# Reading a nanobody interface on a HigA antidote protein

The target is an addiction module antidote protein of the HigA family, from Oceanospirillaceae.

Target sequence: MSDTEVLSAPQFKPSHPGGIFKRQILAENNLTVTEAADRLGITRKHLSNFCNEHVPCSLDLAQRIAAATGSGVAMWINLQAKYDTWLAEHSEPPKVKAIG

The binder is a 121-residue nanobody that starts as: DVQLVESGGGLVQPGGSLRLSCAASGFTSSINAMGWFRQAPGKEREFIGSITFGTGLRFYAVSEKGRFTISRDNSKNTLYLQMNSLRPEDTAVYYCAAMAKSVANSFYQYWGQGTLVTVSS

Predicted starting complex, target first:
Amino acid sequence: MSDTEVLSAPQFKPSHPGGIFKRQILAENNLTVTEAADRLGITRKHLSNFCNEHVPCSLDLAQRIAAATGSGVAMWINLQAKYDTWLAEHSEPPKVKAIG
Amino acid sequence: DVQLVESGGGLVQPGGSLRLSCAASGFTSSINAMGWFRQAPGKEREFIGSITFGTGLRFYAVSEKGRFTISRDNSKNTLYLQMNSLRPEDTAVYYCAAMAKSVANSFYQYWGQGTLVTVSS
């Protein structure tokens, strides 16, 4: 399928923190999921789910990644928040009644 | 009691390269990781990347992928930032920082005074 229409730059979905971790930590350092999970003190299954973007970057996971990499816990929390914000703004909200 | 001194900043033309150095001294056995940050005028401080002292694990911010390389010389407690393909938007004060082993994770306690990089034609 081709798109023949050229418009202004589209709004891009931010990367899930798990994808960032996979590319910028695992691939950059030639680490397997198993090796990284061991260093992080979590199960391979949990880290695999994170890398495959099936689970969010929890507070606990952000702390573990920051300590293991020197990347700063606030950065990982903010990456998750940015991703969640984009999803919330680009999906249909639940039906609610205005408070005021 | 950890001191960090950056050097290597200066004026460079767009497309050029610079190598920044950060010499760590004092109680350096307490360091878990070191990193590079930058702050352009009127902007928030931005994380560039880090390297751990134990395993040498490197992490780079997504926006700097491919242009910047962090390395270190353990025998001299020196951190390097190689910056290639520089652009005017890379103009900033560049800071070296260190994270202590004995402090809560992800907290950079020690900071250099910074070195100015200006990218201008």

The site is mostly helical. It includes the target's Gln24, Ile25, Glu28, Asn29, Leu31 and Arg39, along with a stretch where a helix carrying Ala66 to Thr69 turns through Gly70 and Ser71 into another carrying Met75 and Trp76. Numbering is sequential along each chain, not by an antibody scheme.

All structures here are computed, so every effect on binding is a prediction, not a measurement. Each step makes one mutation in the baseline, the best design so far, and is compared with it.

## The margins of the interface

Say we mutate the binder's asparagine 105 to tryptophan: gain, loss or no real change? No real change in binding is predicted. This CDR3 asparagine has no steady contact with the target, while tryptophan rests against the target's Ala67. The added contact brings no clear benefit, so Asn105 stays.

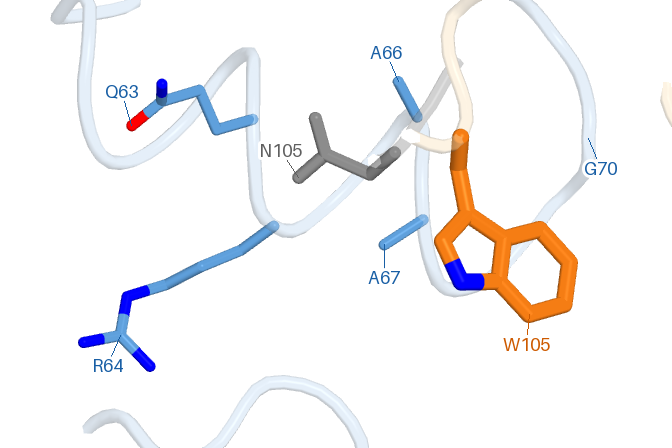
Asparagine 105 to tryptophan, with the old side chain in gray, the new one in orange and target residues, including Ala66 and Ala67, in blue. These views use one predicted model apiece and draw its polar contacts as dashes; some don't hold up in repeat predictions, and the text doesn't count them.

How would you summarise the effect of asparagine 105 to serine? Predicted binding is essentially unaltered. Neither side chain engages the target steadily. Elsewhere, the binder's Thr55 gains a hydrogen bond to target Arg39, while framework residues Phe47 and Val62 lose touch with target Met75 and Ile20, respectively. The baseline stands.

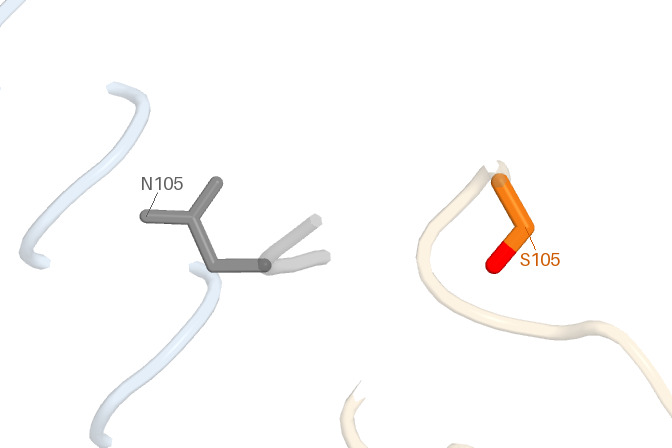
Asparagine 105 to serine, with the old binder laid onto the new pose.

Is binding diminished by threonine 55 to asparagine? No, it is predicted to be undiminished. Both residues at this CDR2 position only graze the target's Arg39, which may be why exchanging one small polar group for another matters little. Thr55 is kept.

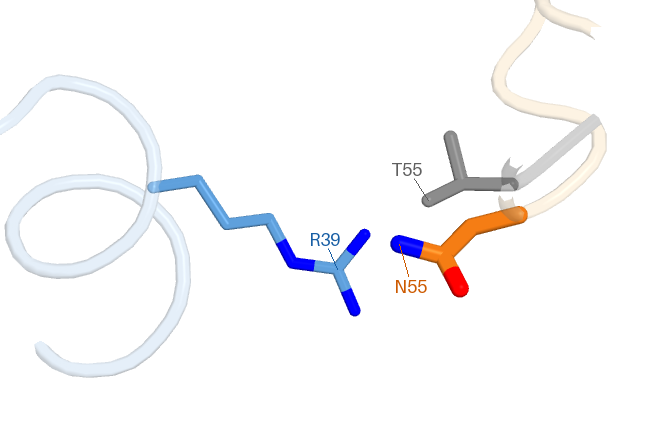
Threonine 55 to asparagine, beside the target's Arg39.

## The CDR2 face

How does serine 50 to leucine look for binding? Poor: predicted binding deteriorates. The binder's Ser50 lies against target Gly70 and hydrogen bonds to the backbone of both Thr69 and Gly70. The variant cannot be placed confidently on the target. Leucine has no hydroxyl and is probably too bulky for so close an approach, and Ser50 remains.

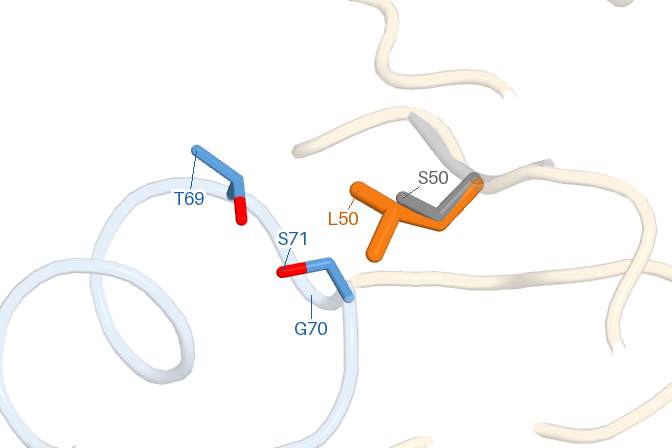
Serine 50 to leucine, laid onto the earlier design's pose near target Thr69, Gly70 and Ser71.

Can I order leucine 57 to aspartate without worrying about losing binding? No, binding is expected to drop. The binder's Leu57 sits against target Asn29 and Thr69, whereas the aspartate variant has no reliable pose. A likely reason is that a short, charged side chain gives up nonpolar contact and is costly to shield from water. The mutation is dropped.

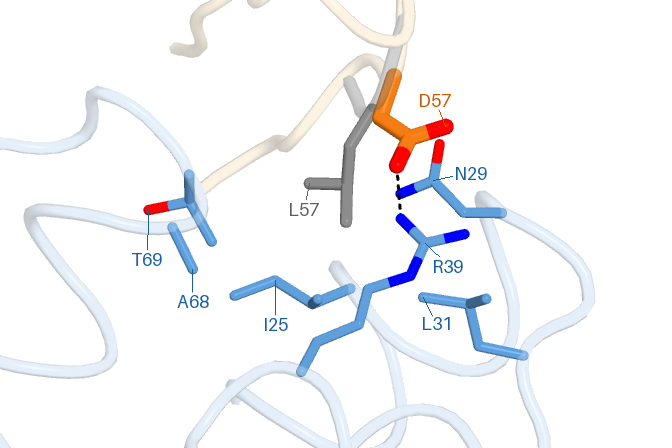
Leucine 57 to aspartate, among target residues including Asn29, Leu31 and Thr69.

Say we engineer phenylalanine 59 to aspartate: gain, loss or no real change? A predicted loss. The binder's Phe59 nestles among target Gln24, Ile25, Ser71, Met75 and Trp76, a largely hydrophobic patch well suited to an aromatic ring. With aspartate, which presumably cannot cover that patch, no convincing complex emerges. Phe59 stays.

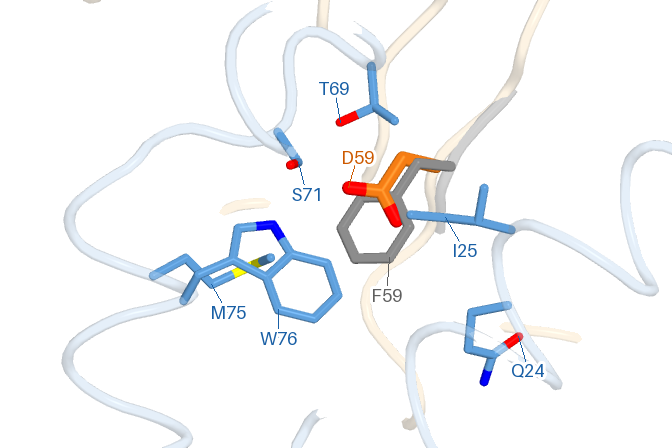
Phenylalanine 59 to aspartate, overlaid on the earlier design's pose with target Ile25, Met75 and Trp76.

## Around the target's Gly70 turn and Asn29

What is the binding consequence of serine 106 to tyrosine? Modelled binding is about the same. In CDR3, serine touches the target's Ala66, and tyrosine extends that contact to Ala67. As at binder position 105, a larger ring reaches more surface without a clear return, so the baseline is unchanged.

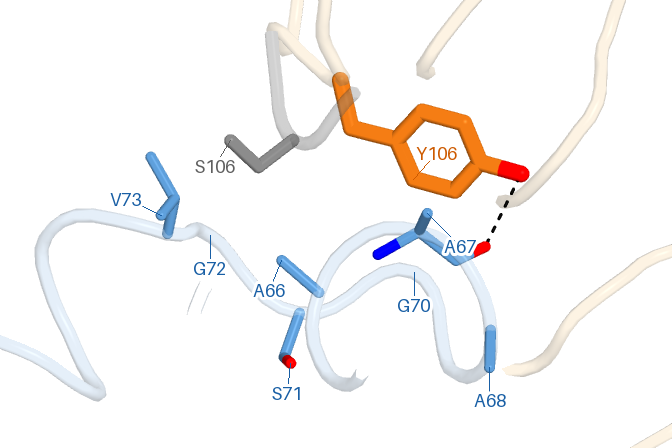
Serine 106 to tyrosine, near the target's Ala66, Ala67 and Gly70.

Is binding diminished by phenylalanine 59 to glutamine? Yes, it is predicted to be. Without the ring that lies on target Ile25, Met75 and Trp76, the binder's placement is again uncertain. Glutamine is neutral, so charge alone cannot explain both results here; the shared problem appears to be the loss of a large nonpolar surface. Phe59 is retained.

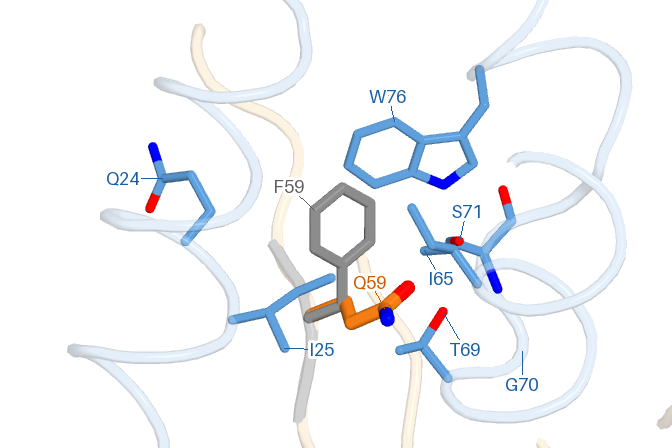
Phenylalanine 59 to glutamine, overlaid on the earlier design's pose with target Ile25, Ser71 and Trp76.

How does tyrosine 108 to leucine look? Unremarkable, with predicted binding unchanged. This CDR3 tyrosine touches target Gly70 and hydrogen bonds to its backbone, while leucine makes no lasting contact. The pose shifts: the binder's Phe37 meets target Ser71 and Gly72, and its Phe59 meets target Thr69, but its Leu57, Tyr60 and Val62 lose contacts. These changes may offset one another. Tyr108 stays.

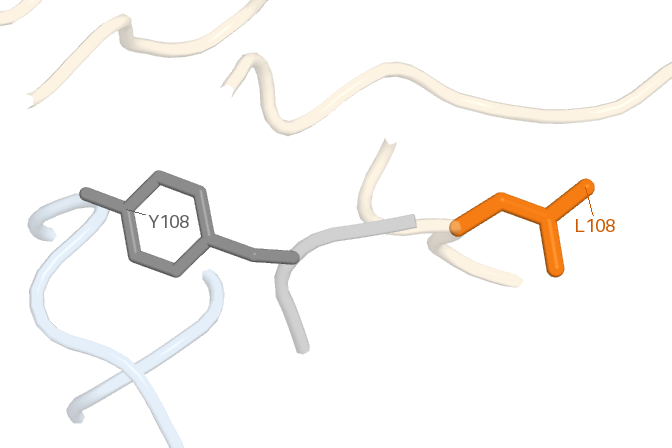
Tyrosine 108 to leucine, with the old binder laid onto the new pose.

Can I order arginine 58 to asparagine and expect to keep binding? No, predicted binding falls. The binder's Arg58, in CDR2, hydrogen bonds through its own backbone to target Asn29, and the variant yields no dependable pose. Asparagine could in principle make the same backbone bond, so this contact does not explain the result. Arg58 is kept.

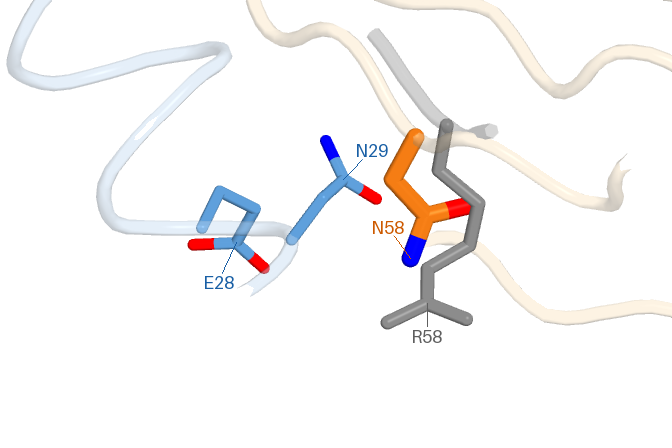
Arginine 58 to asparagine, beside the target's Glu28 and Asn29.

## Along the target's Ala66 to Thr69 helix

Say we mutate methionine 99 to arginine: gain, loss or no real change? A predicted gain. The CDR3 methionine simply leans on target Gly70. Arginine lies against target Ala67 and hydrogen bonds to the backbone of Ala66 and Ala67, although the binder's Phe47 loses contact with target Met75. The end of a helix exposes carbonyl oxygens, which plausibly suit arginine's hydrogen bond donors. Arg99 joins the baseline.

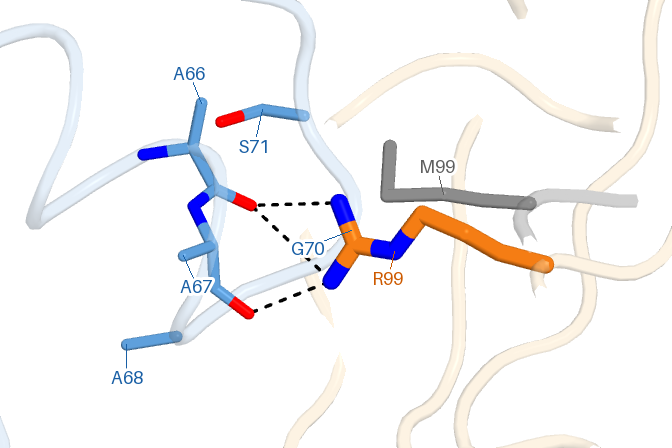
Methionine 99 to arginine, near the target's Ala66, Ala67 and Gly70.

How would you sum up leucine 57 to isoleucine? Predicted binding is enhanced. In the current baseline, the binder's Leu57 touches target Ile25, Asn29, Leu31 and Thr69, and isoleucine keeps all but Ile25. The contacts alone do not explain the gain, though branching nearer the backbone may steady this part of CDR2. Ile57 is carried forward.

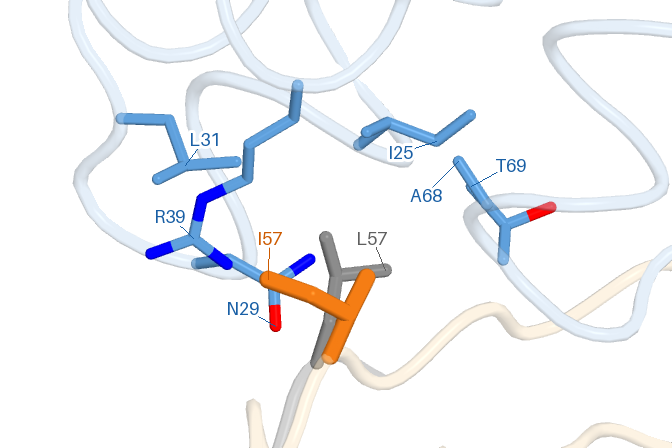
Leucine 57 to isoleucine, among target residues including Ile25, Asn29, Leu31 and Thr69.

Is binding diminished by threonine 52 to glycine? No, it is predicted to improve. The threonine rests on target Thr69, while glycine only brushes Ala68 and Thr69. Nearby, the binder's Thr55 now bonds through its backbone to target Arg39, and both touches target Ala68 and hydrogen bonds to its backbone.

In exchange, the binder's Arg58 loses a salt bridge with target Glu28, and its Phe47 and Ile57 leave target Ser71 and Asn29, respectively. Removing the side chain seems to let CDR2 settle differently against the helix. Gly52 enters the baseline.

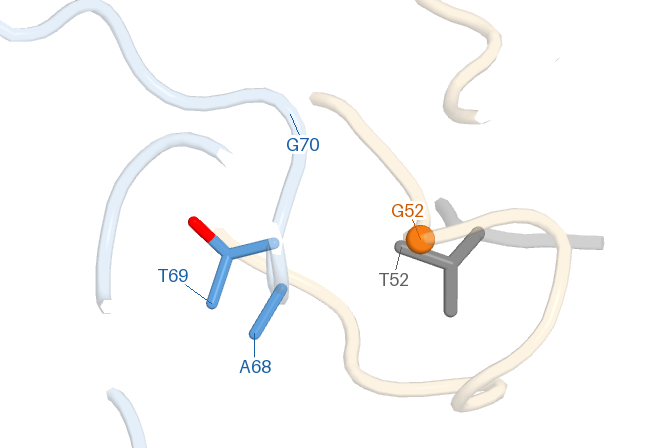
Threonine 52 to glycine, beside the target's Ala68, Thr69 and Gly70.

## The CDR3 side

How does arginine 99 to methionine look in this baseline? Poor: modelled binding weakens. Here the binder's Arg99 hydrogen bonds to the backbone of target Ala66 and Ser71 and touches Gly70; methionine keeps only the Gly70 contact. The binder's Asn32 gains a bond to the backbone of target Ala67, but its Arg58 and Asn105 lose theirs to target Glu28 and Gln63. Arginine is thus favored in both backgrounds, probably for its hydrogen bonding, and it stays.

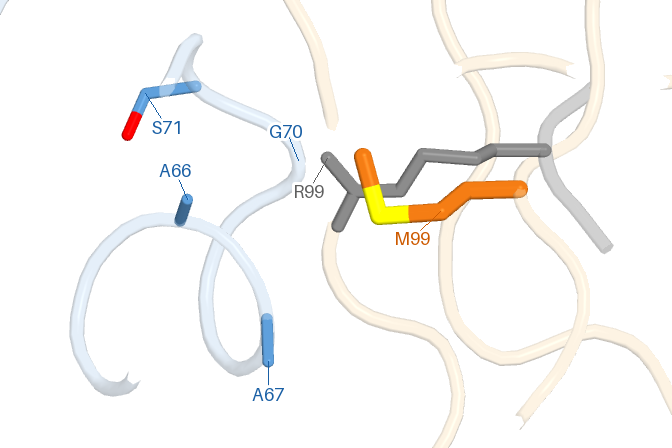
Arginine 99 to methionine, near the target's Ala66, Gly70 and Ser71.

Can I order tyrosine 108 to asparagine without risking binding? No, binding is expected to drop. The tyrosine's hydrogen bond to the backbone of target Gly70 disappears, and asparagine finds no steady partner. The binder's Arg58 and Asn105 also lose bonds to the target backbone, while its Ser50 and Thr55 gain contacts. Leucine lost the Gly70 bond without penalty in an earlier baseline, so bulk or nonpolar character may matter more than that bond. Tyr108 remains.

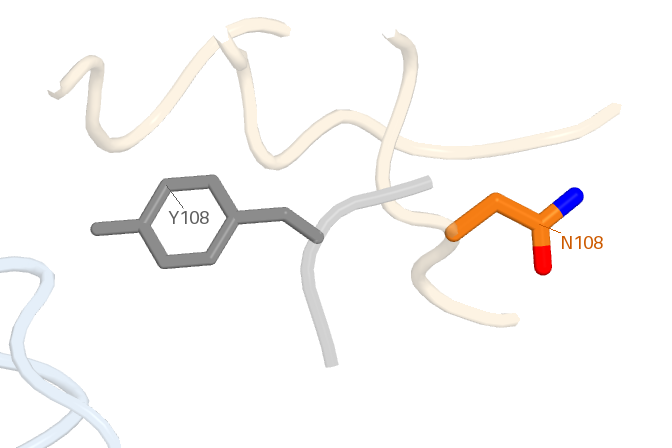
Tyrosine 108 to asparagine, with the old binder laid onto the new pose.

## CDR1 and the neighboring CDR2 loop

Say we engineer asparagine 32 to glutamate: gain, loss or no real change? A gain in computed binding. The CDR1 asparagine now scarcely reaches target Ala67, whereas glutamate lies against it, and the binder's Thr55 adds contact with target Arg39. The longer side chain may fit better, but the contacts show no role for its charge. Glu32 is adopted.

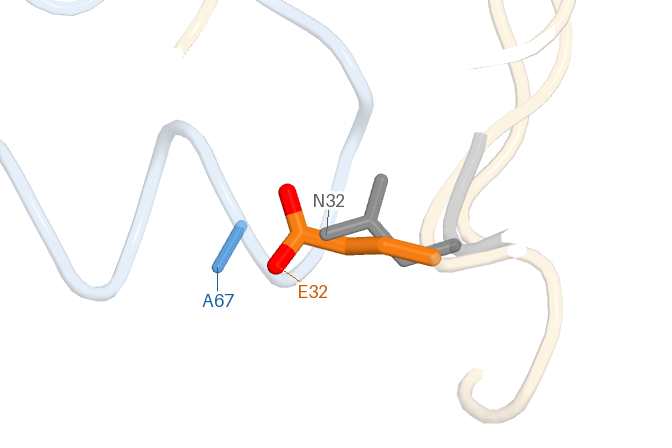
Asparagine 32 to glutamate, beside the target's Ala67.

What is the binding consequence of glycine 52 to tryptophan? Predicted binding is greatly reduced. Where glycine skims target Ala68 and Thr69, tryptophan presses on Ala68 and the pose shifts. The binder's Phe47 gains contact with target Gly70, Ser71 and Met75, but its Glu32 leaves target Ala67, and its Thr55 loses both packing and a hydrogen bond with target Arg39. Since glycine also outranks threonine, this position probably has little room to spare. Gly52 stays.

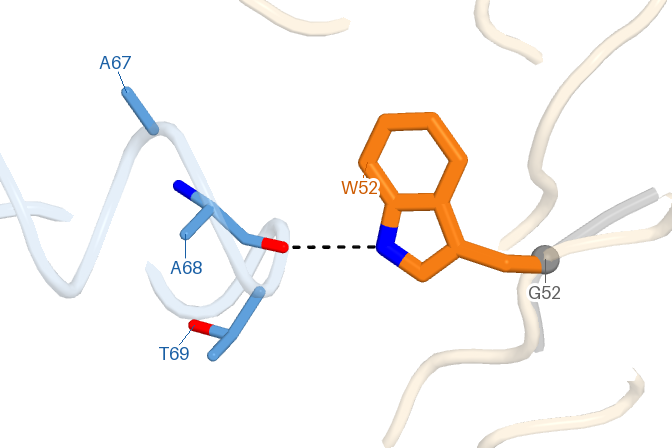
Glycine 52 to tryptophan, with the old binder laid onto the new pose near target Ala67, Ala68 and Thr69.

Is binding diminished by isoleucine 57 to glutamine? Yes, the predicted loss is large. The binder's Ile57 fits against target Leu31, Arg39 and Thr69, and the glutamine variant has no trustworthy placement. Together with the aspartate result, this suggests that the position needs a hydrophobic side chain. Ile57 is retained.

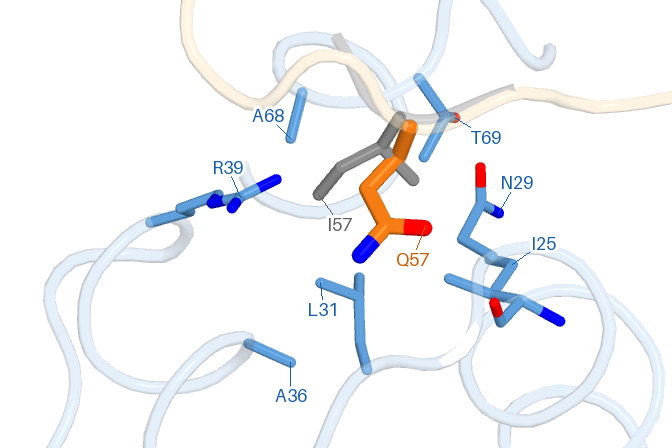
Isoleucine 57 to glutamine, overlaid on the earlier design's pose with target Leu31, Arg39 and Thr69.

## The whole interface

The best design of the series combines methionine 99 to arginine, leucine 57 to isoleucine, threonine 52 to glycine and asparagine 32 to glutamate. Its predicted binding is far better than that of the start, and its interface is modelled with confidence.

Its sequence is: DVQLVESGGGLVQPGGSLRLSCAASGFTSSIEAMGWFRQAPGKEREFIGSIGFGTGIRFYAVSEKGRFTISRDNSKNTLYLQMNSLRPEDTAVYYCAARAKSVANSFYQYWGQGTLVTVSS

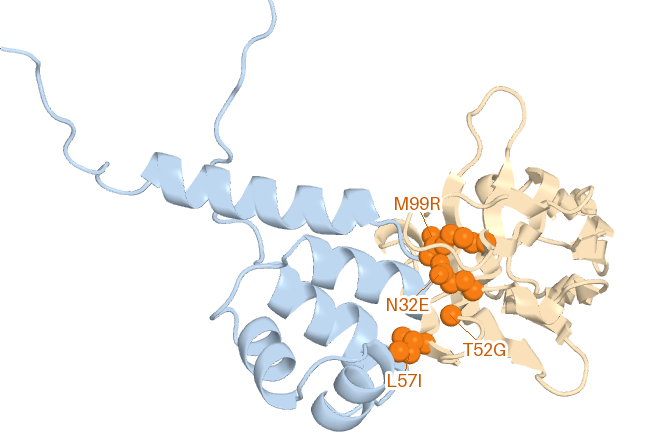
The final complex, with the target in pale blue, the binder in pale orange and the side chains that differ from the start as orange spheres.

The predictions favor a binder with hydrophobic anchors in CDR2: an aromatic Phe59 on target Ile25, Ser71 and Met75, and a branched Ile57 on target Leu31, Arg39 and Thr69. They also favor small residues where the chains come close. The binder's Ser50 bonds to the backbone of target Thr69, and its Gly52 appears to let Thr55 reach target Arg39 and Ala68.

Around this core, much of the hydrogen bonding is to the target's backbone: binder Arg99 to Ala66 and Ser71, binder Arg58 to Glu28, and binder Tyr108 to Gly70. Arginine is preferred at 58 and 99, tyrosine or possibly leucine at 108, and glutamate over asparagine at 32, against target Ala67.

Larger rings at binder positions 105 and 106 bring no clear predicted benefit. The models argue against polar or charged residues at 57 and 59, bulk at 50 and 52, and asparagine at 58 or 108.